# Reading a Binder Surface: Changes Against a Ubiquitin-like Domain

The target is a ubiquitin-like domain-containing protein from Solanales.

Target sequence: MAGEKKLRIKVESPTSEFRAEVNGSGKVMDLIKIIKRAWGSEYMTLHTDSTEMKSDQPLSAYNLRDGSVVKVRVFADAP

Starting binder sequence: MTEEEYRRILSPRMVRWMRRLLRRFGVRVADADVEELDEAPPVFRARPGARYLRVRSRDFTFDFQILYRGGRPVKARAAISRNPRRQ

Folding the sequences together gives this model.
């Protein structure tokens, strides 16, 4: 059972970082929303240990802990 | 680099797309530092014949991978990152 505790996640891009707090019982989308508020609206993918975190999956599926690192890749394709 | 120079790398449609993308982040390309990179930034898988542009503003860096077919640009992808804070 996923915990009710807040997780403090280190969110990293190639050149910047910040820390986010999320409920450990929440979904990856919850973390994506926090990052979008900090960076504005864009396409992004989140990764842990080189594994892409799917937005519709619970955070618990990716074994995140306090202090875990999540890497952000922000992409856009020309139409 | 100059607008004339990057217009040789990007199609007119891609230039328009790039400008719209930059505006979403509050960036005008005229105010940014544009350079061509000799090698793929790590975020991209290197592709033979691709060209790479870096557009750097105060708060954001945009790295572009442009793919060519028959000498014409056919596909472009941007990777966007926030610059480290200066303090």
């Amino acid at each position: 059972m996923a915990g009710e505790k807040k997780l403090r996640i280190k969110v990293e891009s190639p050149t910047s970082e910040f820390r986010a707090e999320v409920n450990g019982s929440g979904k990856v989308m919850d973390l994506i929303k926090i990052i979008k508020r900090a960076w504005g609206s864009e396409y992004m993918t989140l990764h842990t240990d080189s594994t892409e975190m799917k937005s519709d999956q619970p955070l618990s599926a990716y074994n995140l802990r306090d202090g875990s690192v999540v890497k952000v890749r922000v992409f856009a394709d020309a139409p | 680099m100059t607008e004339e120079e990057y217009r040789r790398i990007l199609s007119p449609r891609m230039v328009r797309w790039m400008r719209r993308l930059l505006r979403r982040f509050g960036v005008r390309v005229a105010d940014a530092d544009v350079e061509e990179l000799d090698e793929a930034p790590p975020v991209f898988r290197a592709r033979p014949g691709a060209r790479y542009l870096r557009v750097r503003s105060r708060d954001f860096t945009f790295d572009f991978q442009i793919l060519y077919r028959g000498g014409r640009p056919v596909k472009a992808r941007a990777a966007i990152s926030r610059n480290p804070r200066r303090q």

All the structures and outcomes described here are computed predictions, not laboratory measurements.

## F60N + K75R

Q: The first design makes two changes to the starting binder, which serves as the first running best. Phe60 in strand 3 becomes Asn, and Lys75 in strand 4 becomes Arg. What does the pair do?

A: Together, the changes are predicted to be helpful, and this design becomes the running best. Phe60 had no steady contact with the target, whereas the side chain of Asn60 is modelled hydrogen bonding to the backbone of the target's Pro14. Residue 75 has no steady contact before or after. The pose also shifts: the binder's Phe25 now packs on target Thr15 and Trp39, and its Val43 on target Arg73. A polar side chain probably suits position 60 because it can reach a backbone partner, but the pair was not separated.

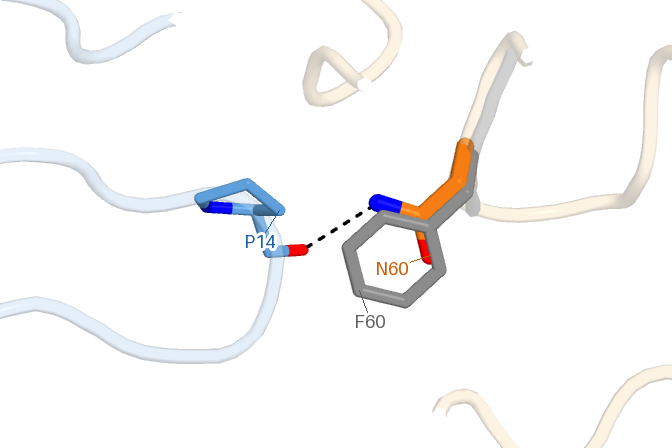
Close-up of F60N, with the old side chain in gray, the new one in orange and the target's Pro14 in blue; the old binder is laid onto the new pose. Dashes in these pictures mark polar contacts in a single prediction; the text follows the consensus of the predictions, so the two can differ.

## R13K + R24D

Q: Two arginines in helix 2 change next. Arg13 becomes Lys, keeping its positive charge, while Arg24 becomes Asp, reversing it. How does this design compare with the running best?

A: It is predicted to be harmful, so the running best stays. The old contacts say little about why: Arg13 only grazed the target's Pro79, and Arg24 had no steady partner. The new complex is not modelled with confidence, so its contacts cannot be read. The charge reversal is the more drastic change chemically, but nothing here shows which of the two matters.

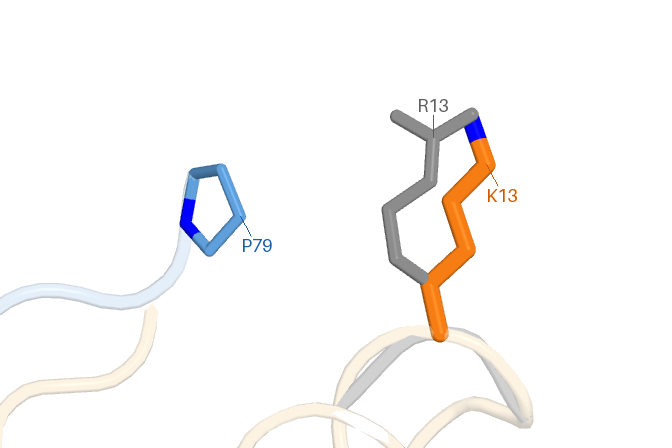
Close-up of R13K beside the target's Pro79, with the variant laid onto the earlier design's pose.

## V43A

Q: Val43 sits in a loop of the binder. What if it is trimmed to Ala, a smaller nonpolar residue?

A: This single change is predicted to be helpful, and the design carrying it is the new running best. Val43 packed on the target's Arg73 and Phe75, and Ala43 still packs on both. Elsewhere, the binder's Arg24 gains a salt bridge with target Glu42. A small side chain seems to be enough at this position, perhaps because it lets the surfaces settle together more easily.

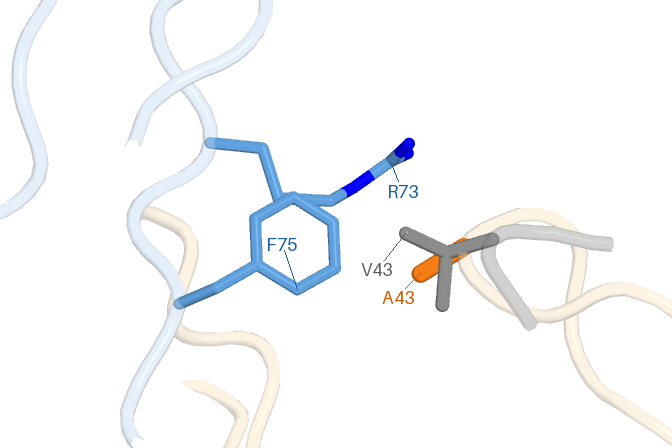
Close-up of V43A with the target's Arg73 and Phe75.

## F44Q

Q: Next door in the same loop, Phe44 becomes Gln, so an aromatic side chain gives way to a polar one. Does the prediction move?

A: Hardly: the change is predicted to be harmless, neither better nor worse than the running best, which keeps Phe44. That is surprising given the contacts. Phe44 packed on the target's Phe75, but Gln44 has no steady contact, and the binder's Ala43 loses its own packing on Phe75 as well. The contacts alone do not explain why so little changes.

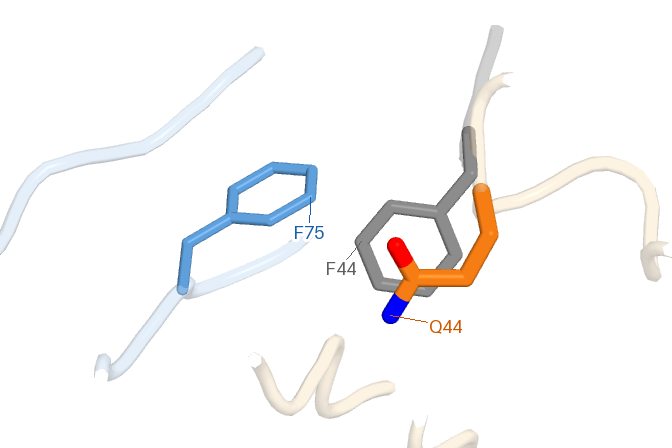
Close-up of F44Q with the target's Phe75.

## A79L + R82F

Q: Both changes lie in strand 4 and both add nonpolar bulk. Ala79 becomes Leu, and Arg82 becomes Phe. Is more greasy surface an advantage?

A: Not here; the pair is predicted to be very harmful, and the running best is unchanged. Residue 79 packs on the target's Arg73 and Phe75 before and after. Arg82 packed on target Pro14, while Phe82 spreads over Glu12, Ser13, Pro14 and Lys71. The binder's Ser81 also gains packing on Arg73. Against that, Leu21 loses Ala76, Arg24 loses its salt bridge with Glu42, and Ala43 loses Arg73. The likely lesson is that local gains in contact do not repay losses across the rest of the interface.

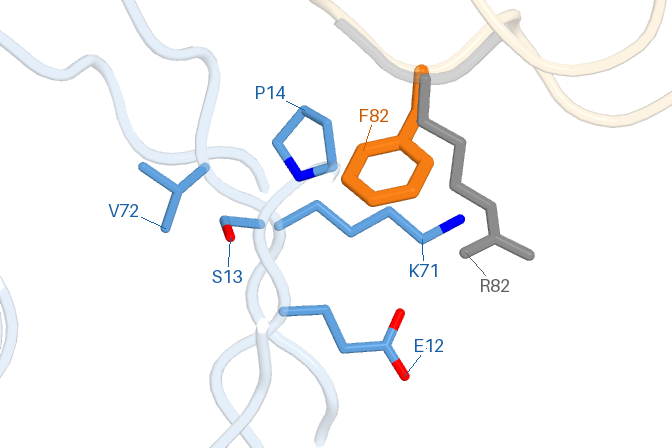
Close-up of R82F with the target's Glu12, Ser13, Pro14, Lys71 and Val72; the old binder is laid onto the new pose.

## W17I

Q: Trp17 is in helix 2. What happens if this large aromatic residue becomes Ile, which is still nonpolar but smaller?

A: The change is predicted to be very harmful, leaving the running best in place. Trp17 packed across four target residues: Ala76, Asp77, Ala78 and Pro79. With Ile17 the complex is no longer modelled with confidence. Since only one residue changed, the effect belongs to it. Ile is probably too small to cover the same stretch.

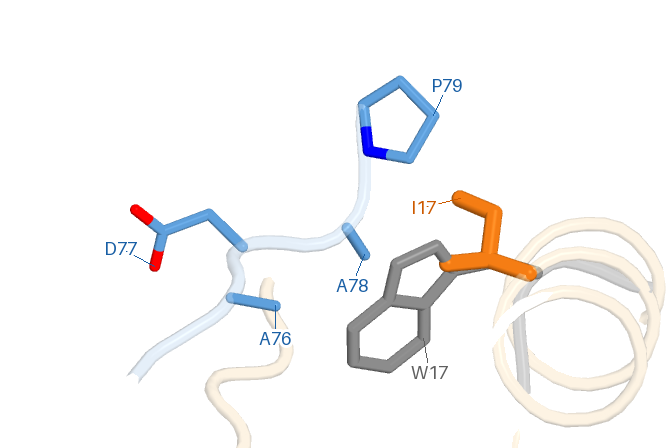
Close-up of W17I with the target's Ala76, Asp77, Ala78 and Pro79, the variant laid onto the earlier design's pose.

## W17T + A78L

Q: Position 17 changes again, this time to Thr, which is small and partly polar. Alongside it, Ala78 in strand 4 becomes Leu. How does this pair fare?

A: It too is predicted to be very harmful, and the running best holds. Thr17 would give up the broad nonpolar face that Trp17 laid over target residues 76 to 79, which fits the result for Ile. Ala78 had paired with the target's Ala76, backbone to backbone. No confident complex is modelled for the new design, so the share owed to Leu78 is unknown.

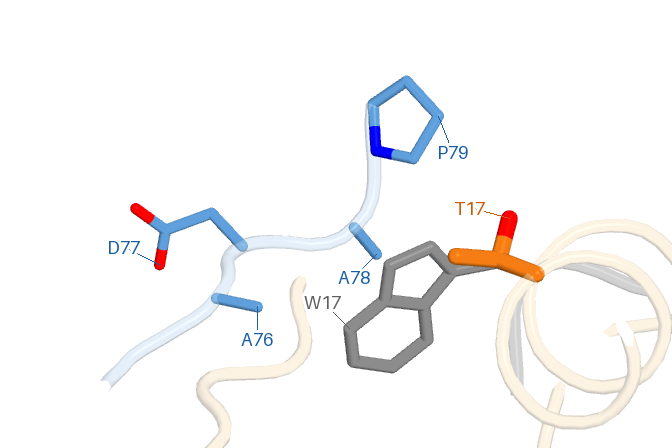
Close-up of W17T with the target's Ala76, Asp77, Ala78 and Pro79, the variant laid onto the earlier design's pose.

## R77F + I80L

Q: Two more strand 4 residues change. Arg77 becomes Phe, losing its charge, and Ile80 becomes Leu, a nonpolar residue of similar size. What is the result?

A: The combination is predicted to be very harmful, so the running best is kept. Arg77 packed on the target's Phe75 and formed a salt bridge with its Asp77. Ile80 packed on target Pro14 and Val74, and its backbone hydrogen bonded with that of Val74. The new complex is not confidently modelled. Phe77 cannot pair with the negative Asp77, which is a plausible part of the loss, though the two changes were not tested apart.

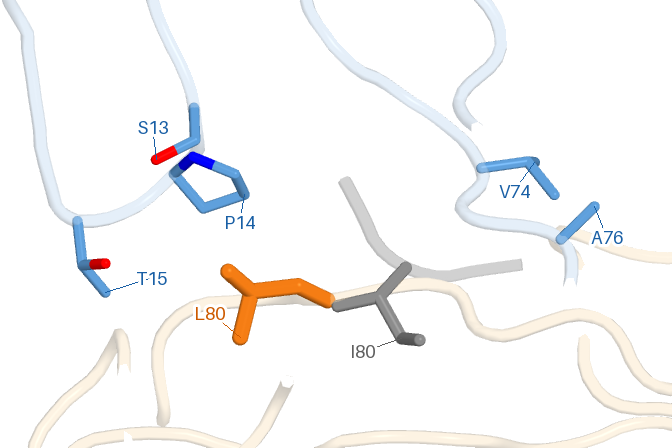
Close-up of I80L with the target's Ser13, Pro14, Thr15, Val74 and Ala76.

## F25V + A43R + N60G

Q: Three places change together: Phe25 in helix 2 to Val, Ala43 in the loop to Arg, and Asn60 in strand 3 to Gly. What does the trio do?

A: As a group, the changes are predicted to be very harmful; the running best does not move. Phe25 packed on the target's Pro14 and Thr15, Ala43 on Arg73 and Phe75, and the Asn60 side chain hydrogen bonded to the backbone of Pro14. None of these can be read with confidence in the new design. Arg43 would place a positive charge near the target's positive Arg73, a likely problem, but the trio cannot be untangled.

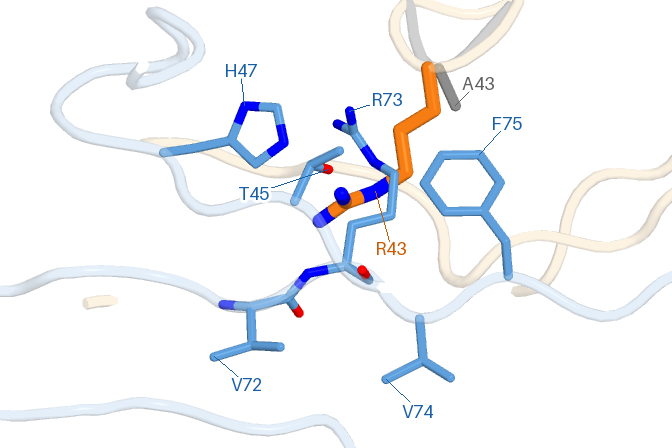
Close-up of A43R with the target's Thr45, His47, Val72, Arg73, Val74 and Phe75, the variant laid onto the earlier design's pose.

## L10M + V29L + P84E

Q: These three changes all fall in loops. Leu10 becomes Met, Val29 becomes Leu, and Pro84 becomes Glu. Does the design gain or lose?

A: It gains: the set is predicted to be helpful and gives a new running best. Residues 10 and 29 have no steady target contact before or after. Pro84 had none either, but Glu84 is modelled in a salt bridge with the target's Lys71. The binder's Arg77 also adds packing on target Asp77. Opposite charges at 84 and Lys71 offer the most visible reason, though the set was not split.

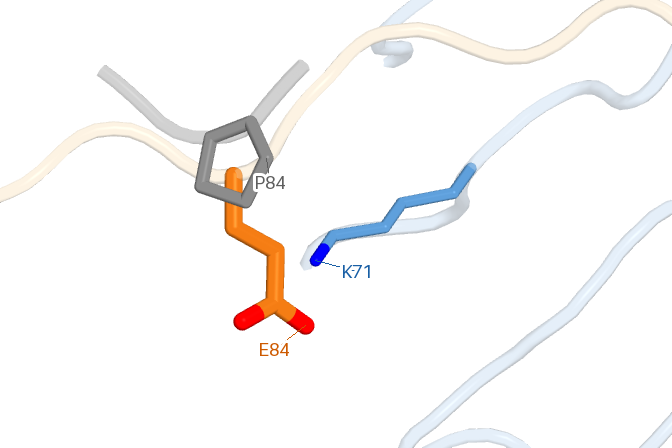
Close-up of P84E with the target's Lys71.

## A76K + E84Q

Q: Ala76 in strand 4 becomes Lys, and the recently introduced Glu84 becomes Gln, similar in size but uncharged. What follows?

A: This pair is predicted to be very harmful, and the running best remains. Lys76 keeps the backbone-to-backbone hydrogen bond with the target's Ala78. Gln84 merely brushes Lys71, where Glu84 had a salt bridge. The binder's Arg82 picks up a salt bridge with target Glu17, which does not rescue the design. Losing the charge at 84 may contribute, but the contacts do not account for so large a drop.

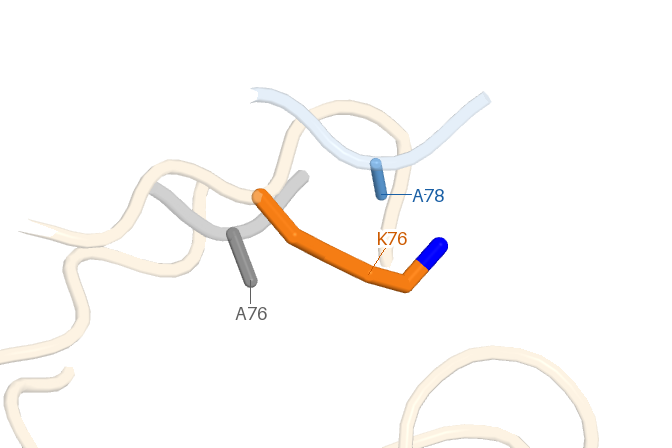
Close-up of A76K with the target's Ala78.

## A78F

Q: Ala78, in strand 4, now changes alone, to the much larger Phe. How is this tolerated?

A: Poorly: the change is predicted to be very harmful, and the running best stands. Ala78 shared a backbone-to-backbone hydrogen bond with the target's Ala76. With Phe78, the complex is not modelled with confidence. Backbone pairing does not depend directly on the side chain, so the likely trouble is bulk that keeps the strands from meeting properly.

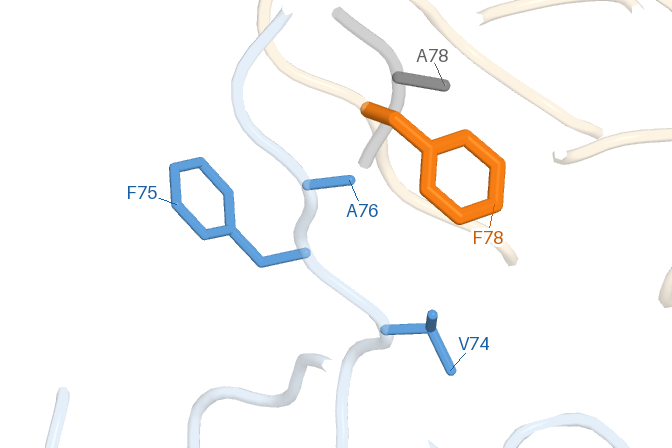
Close-up of A78F with the target's Val74, Phe75 and Ala76.

## L21W

Q: Leu21 in helix 2 becomes Trp, which is larger and aromatic. Does the added surface pay off?

A: The change is predicted to be harmful, though less severely than A78F, and the running best is retained. Leu21 packed on the target's Ala76. Trp21 packs there too and adds Glu42, while the binder's Arg82 gains a salt bridge with target Glu17. On contacts alone this should look like an improvement, so they do not explain the result.

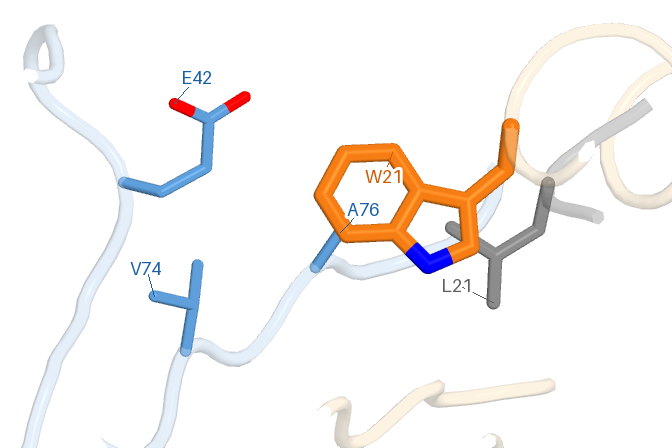
Close-up of L21W with the target's Glu42, Val74 and Ala76.

## F44W + A78M + A79K

Q: Loop residue Phe44 becomes Trp, and in strand 4 Ala78 becomes Met while Ala79 becomes Lys. What does this trio do?

A: The running best survives again, because these changes are jointly predicted to be very harmful. Phe44 packed on the target's Phe75, Ala78 paired through its backbone with Ala76, and Ala79 packed on Arg73 and Phe75. No confident complex replaces them. Lys79 would bring a positive charge close to the positive Arg73, one plausible cause among three changes.

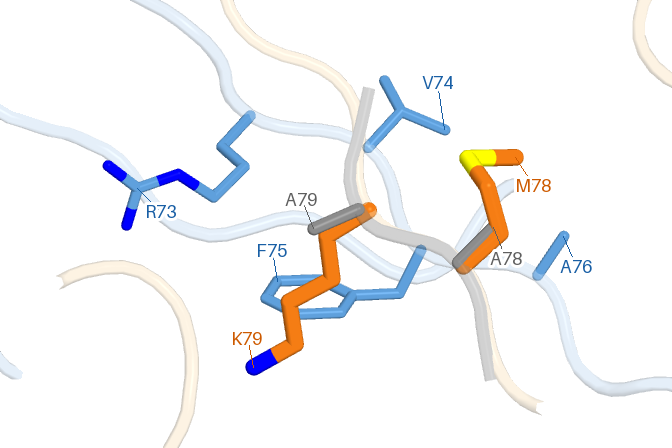
Close-up of A78M and A79K with the target's Arg73, Val74, Phe75 and Ala76, the variant laid onto the earlier design's pose.

## P42L + F44L

Q: Two loop residues, Pro42 and Phe44, both become Leu. Can Leu stand in for them?

A: Apparently not as a pair: the design is predicted to be very harmful, and the running best carries on. Residue 42 only skims the target's Arg73 in either form. Phe44 packed on Phe75, which Leu44 scarcely reaches. The binder's Ala43 also loses Phe75, and Arg77 loses its packing on Phe75 and Asp77. Gln44 gave up the Phe75 contact harmlessly, so that loss alone is unlikely to be the cause; the wider loosening around Arg77 may matter more.

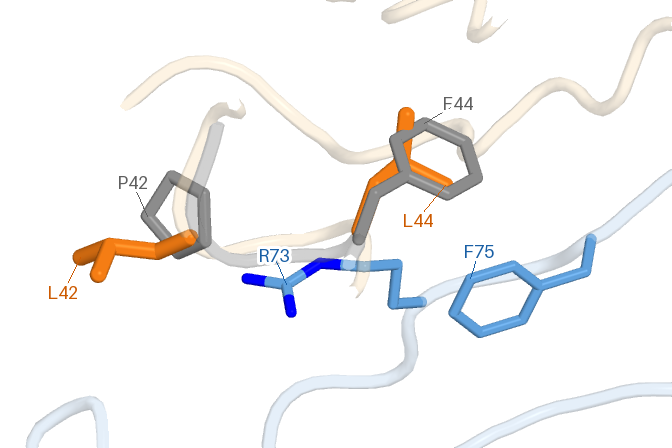
Close-up of P42L and F44L with the target's Arg73 and Phe75.

## S81D

Q: Ser81, near the end of strand 4, becomes Asp, so a small polar residue gains a negative charge. What is the effect?

A: On its own, this change is predicted to be helpful, and its design becomes the running best. Ser81 scarcely met the target's Val72. Asp81 packs on target Arg73 and forms a salt bridge with it. The attraction of opposite charges is the likely reason.

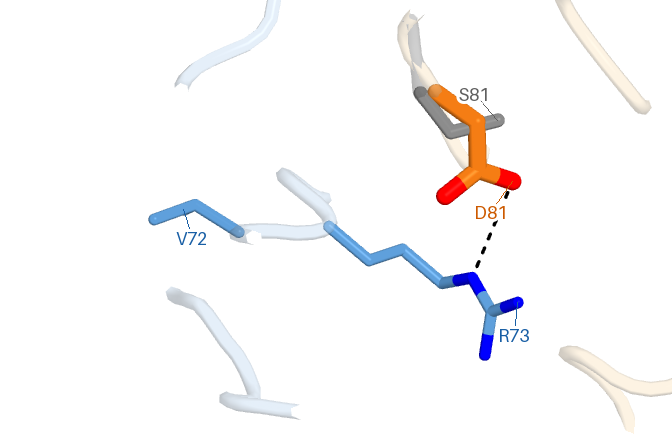
Close-up of S81D with the target's Val72 and Arg73.

## A78V + D81N

Q: Both changes are in strand 4. Ala78 becomes Val, a modest increase in size, and Asp81 becomes Asn, which is similar in shape but neutral. Where does that leave the design?

A: Well behind: the pair is predicted to be very harmful, and the running best is untouched. Val78 keeps the backbone pairing with the target's Ala76 and packs on it too. Asn81 still packs on Arg73, with a hydrogen bond in place of the salt bridge. Farther away, Trp17 and Leu21 lose Ala76, and Arg24 loses its salt bridge with Glu42. Extra bulk at 78 may push helix 2 off its place, but the neutral Asn81 could also contribute.

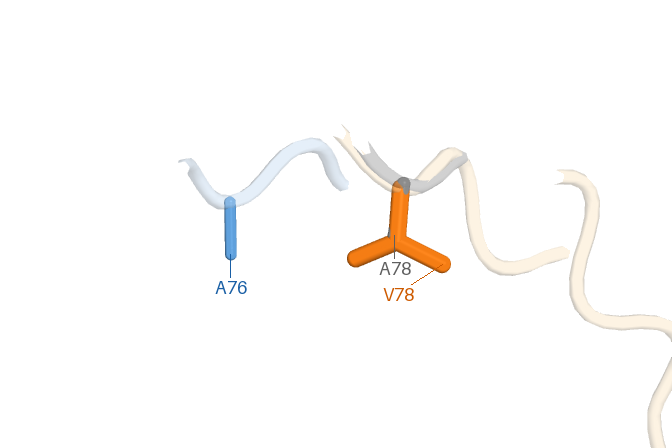
Close-up of A78V with the target's Ala76.

## The best design

The overall best is the S81D design, which also carries F60N, K75R, V43A, L10M, V29L and P84E. Compared with the starting binder, the accumulated changes are predicted to be very helpful.

Final binder sequence: MTEEEYRRIMSPRMVRWMRRLLRRFGVRLADADVEELDEAPPAFRARPGARYLRVRSRDNTFDFQILYRGGRPVRARAAIDRNERRQ

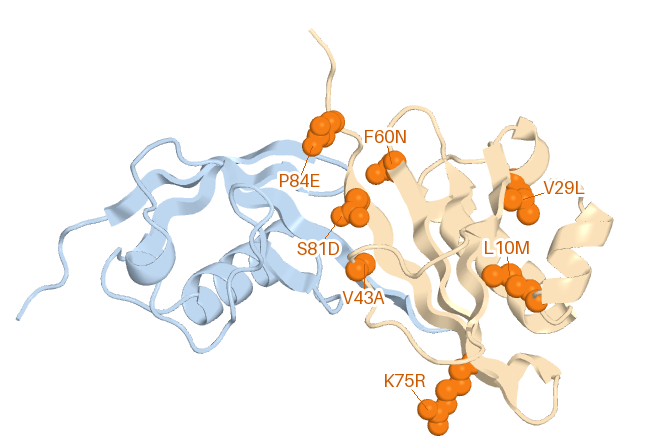
The whole final complex, with the target in pale blue, the binder in pale orange and the side chains that differ from the start shown as orange spheres.

## What this target wants from a binder

The predictions favor a binder whose strand 4 pairs with the target's strand around Val74 to Ala78, while helix 2 covers the end of that strand. In the helix, position 17 wants a large aromatic residue: Ile alone is very harmful, and Thr fails in a pair. Position 21 favors Leu over Trp. Phe25 packs on the target's Pro14 and Thr15, and Arg24 meets Glu42, but changes at both were tested only in company.

In strand 4, keep position 78 small. Phe fails there alone, and Leu, Met and Val fail in combinations. Small residues also look prudent at 76 and 79, with less certainty. Arg77, opposite Asp77, and Ile80, against Pro14 and Val74, are worth keeping, though they were changed only together.

Charge matters around the target's Arg73. Asp81 is favored there, while positive charge at 43 or 79 appears only in designs that fail. Ala suits position 43. Position 44 is harder to read, since Gln is harmless but Leu and Trp sit in failing groups. Asn60 offers a side-chain hydrogen bond to the backbone of Pro14. Glu84 can meet Lys71, but that salt bridge is not among the steady contacts of the final model, so its value remains unsure.

Above all, avoid judging a change by its new contacts alone. Several designs gain contacts locally and are still predicted to be worse.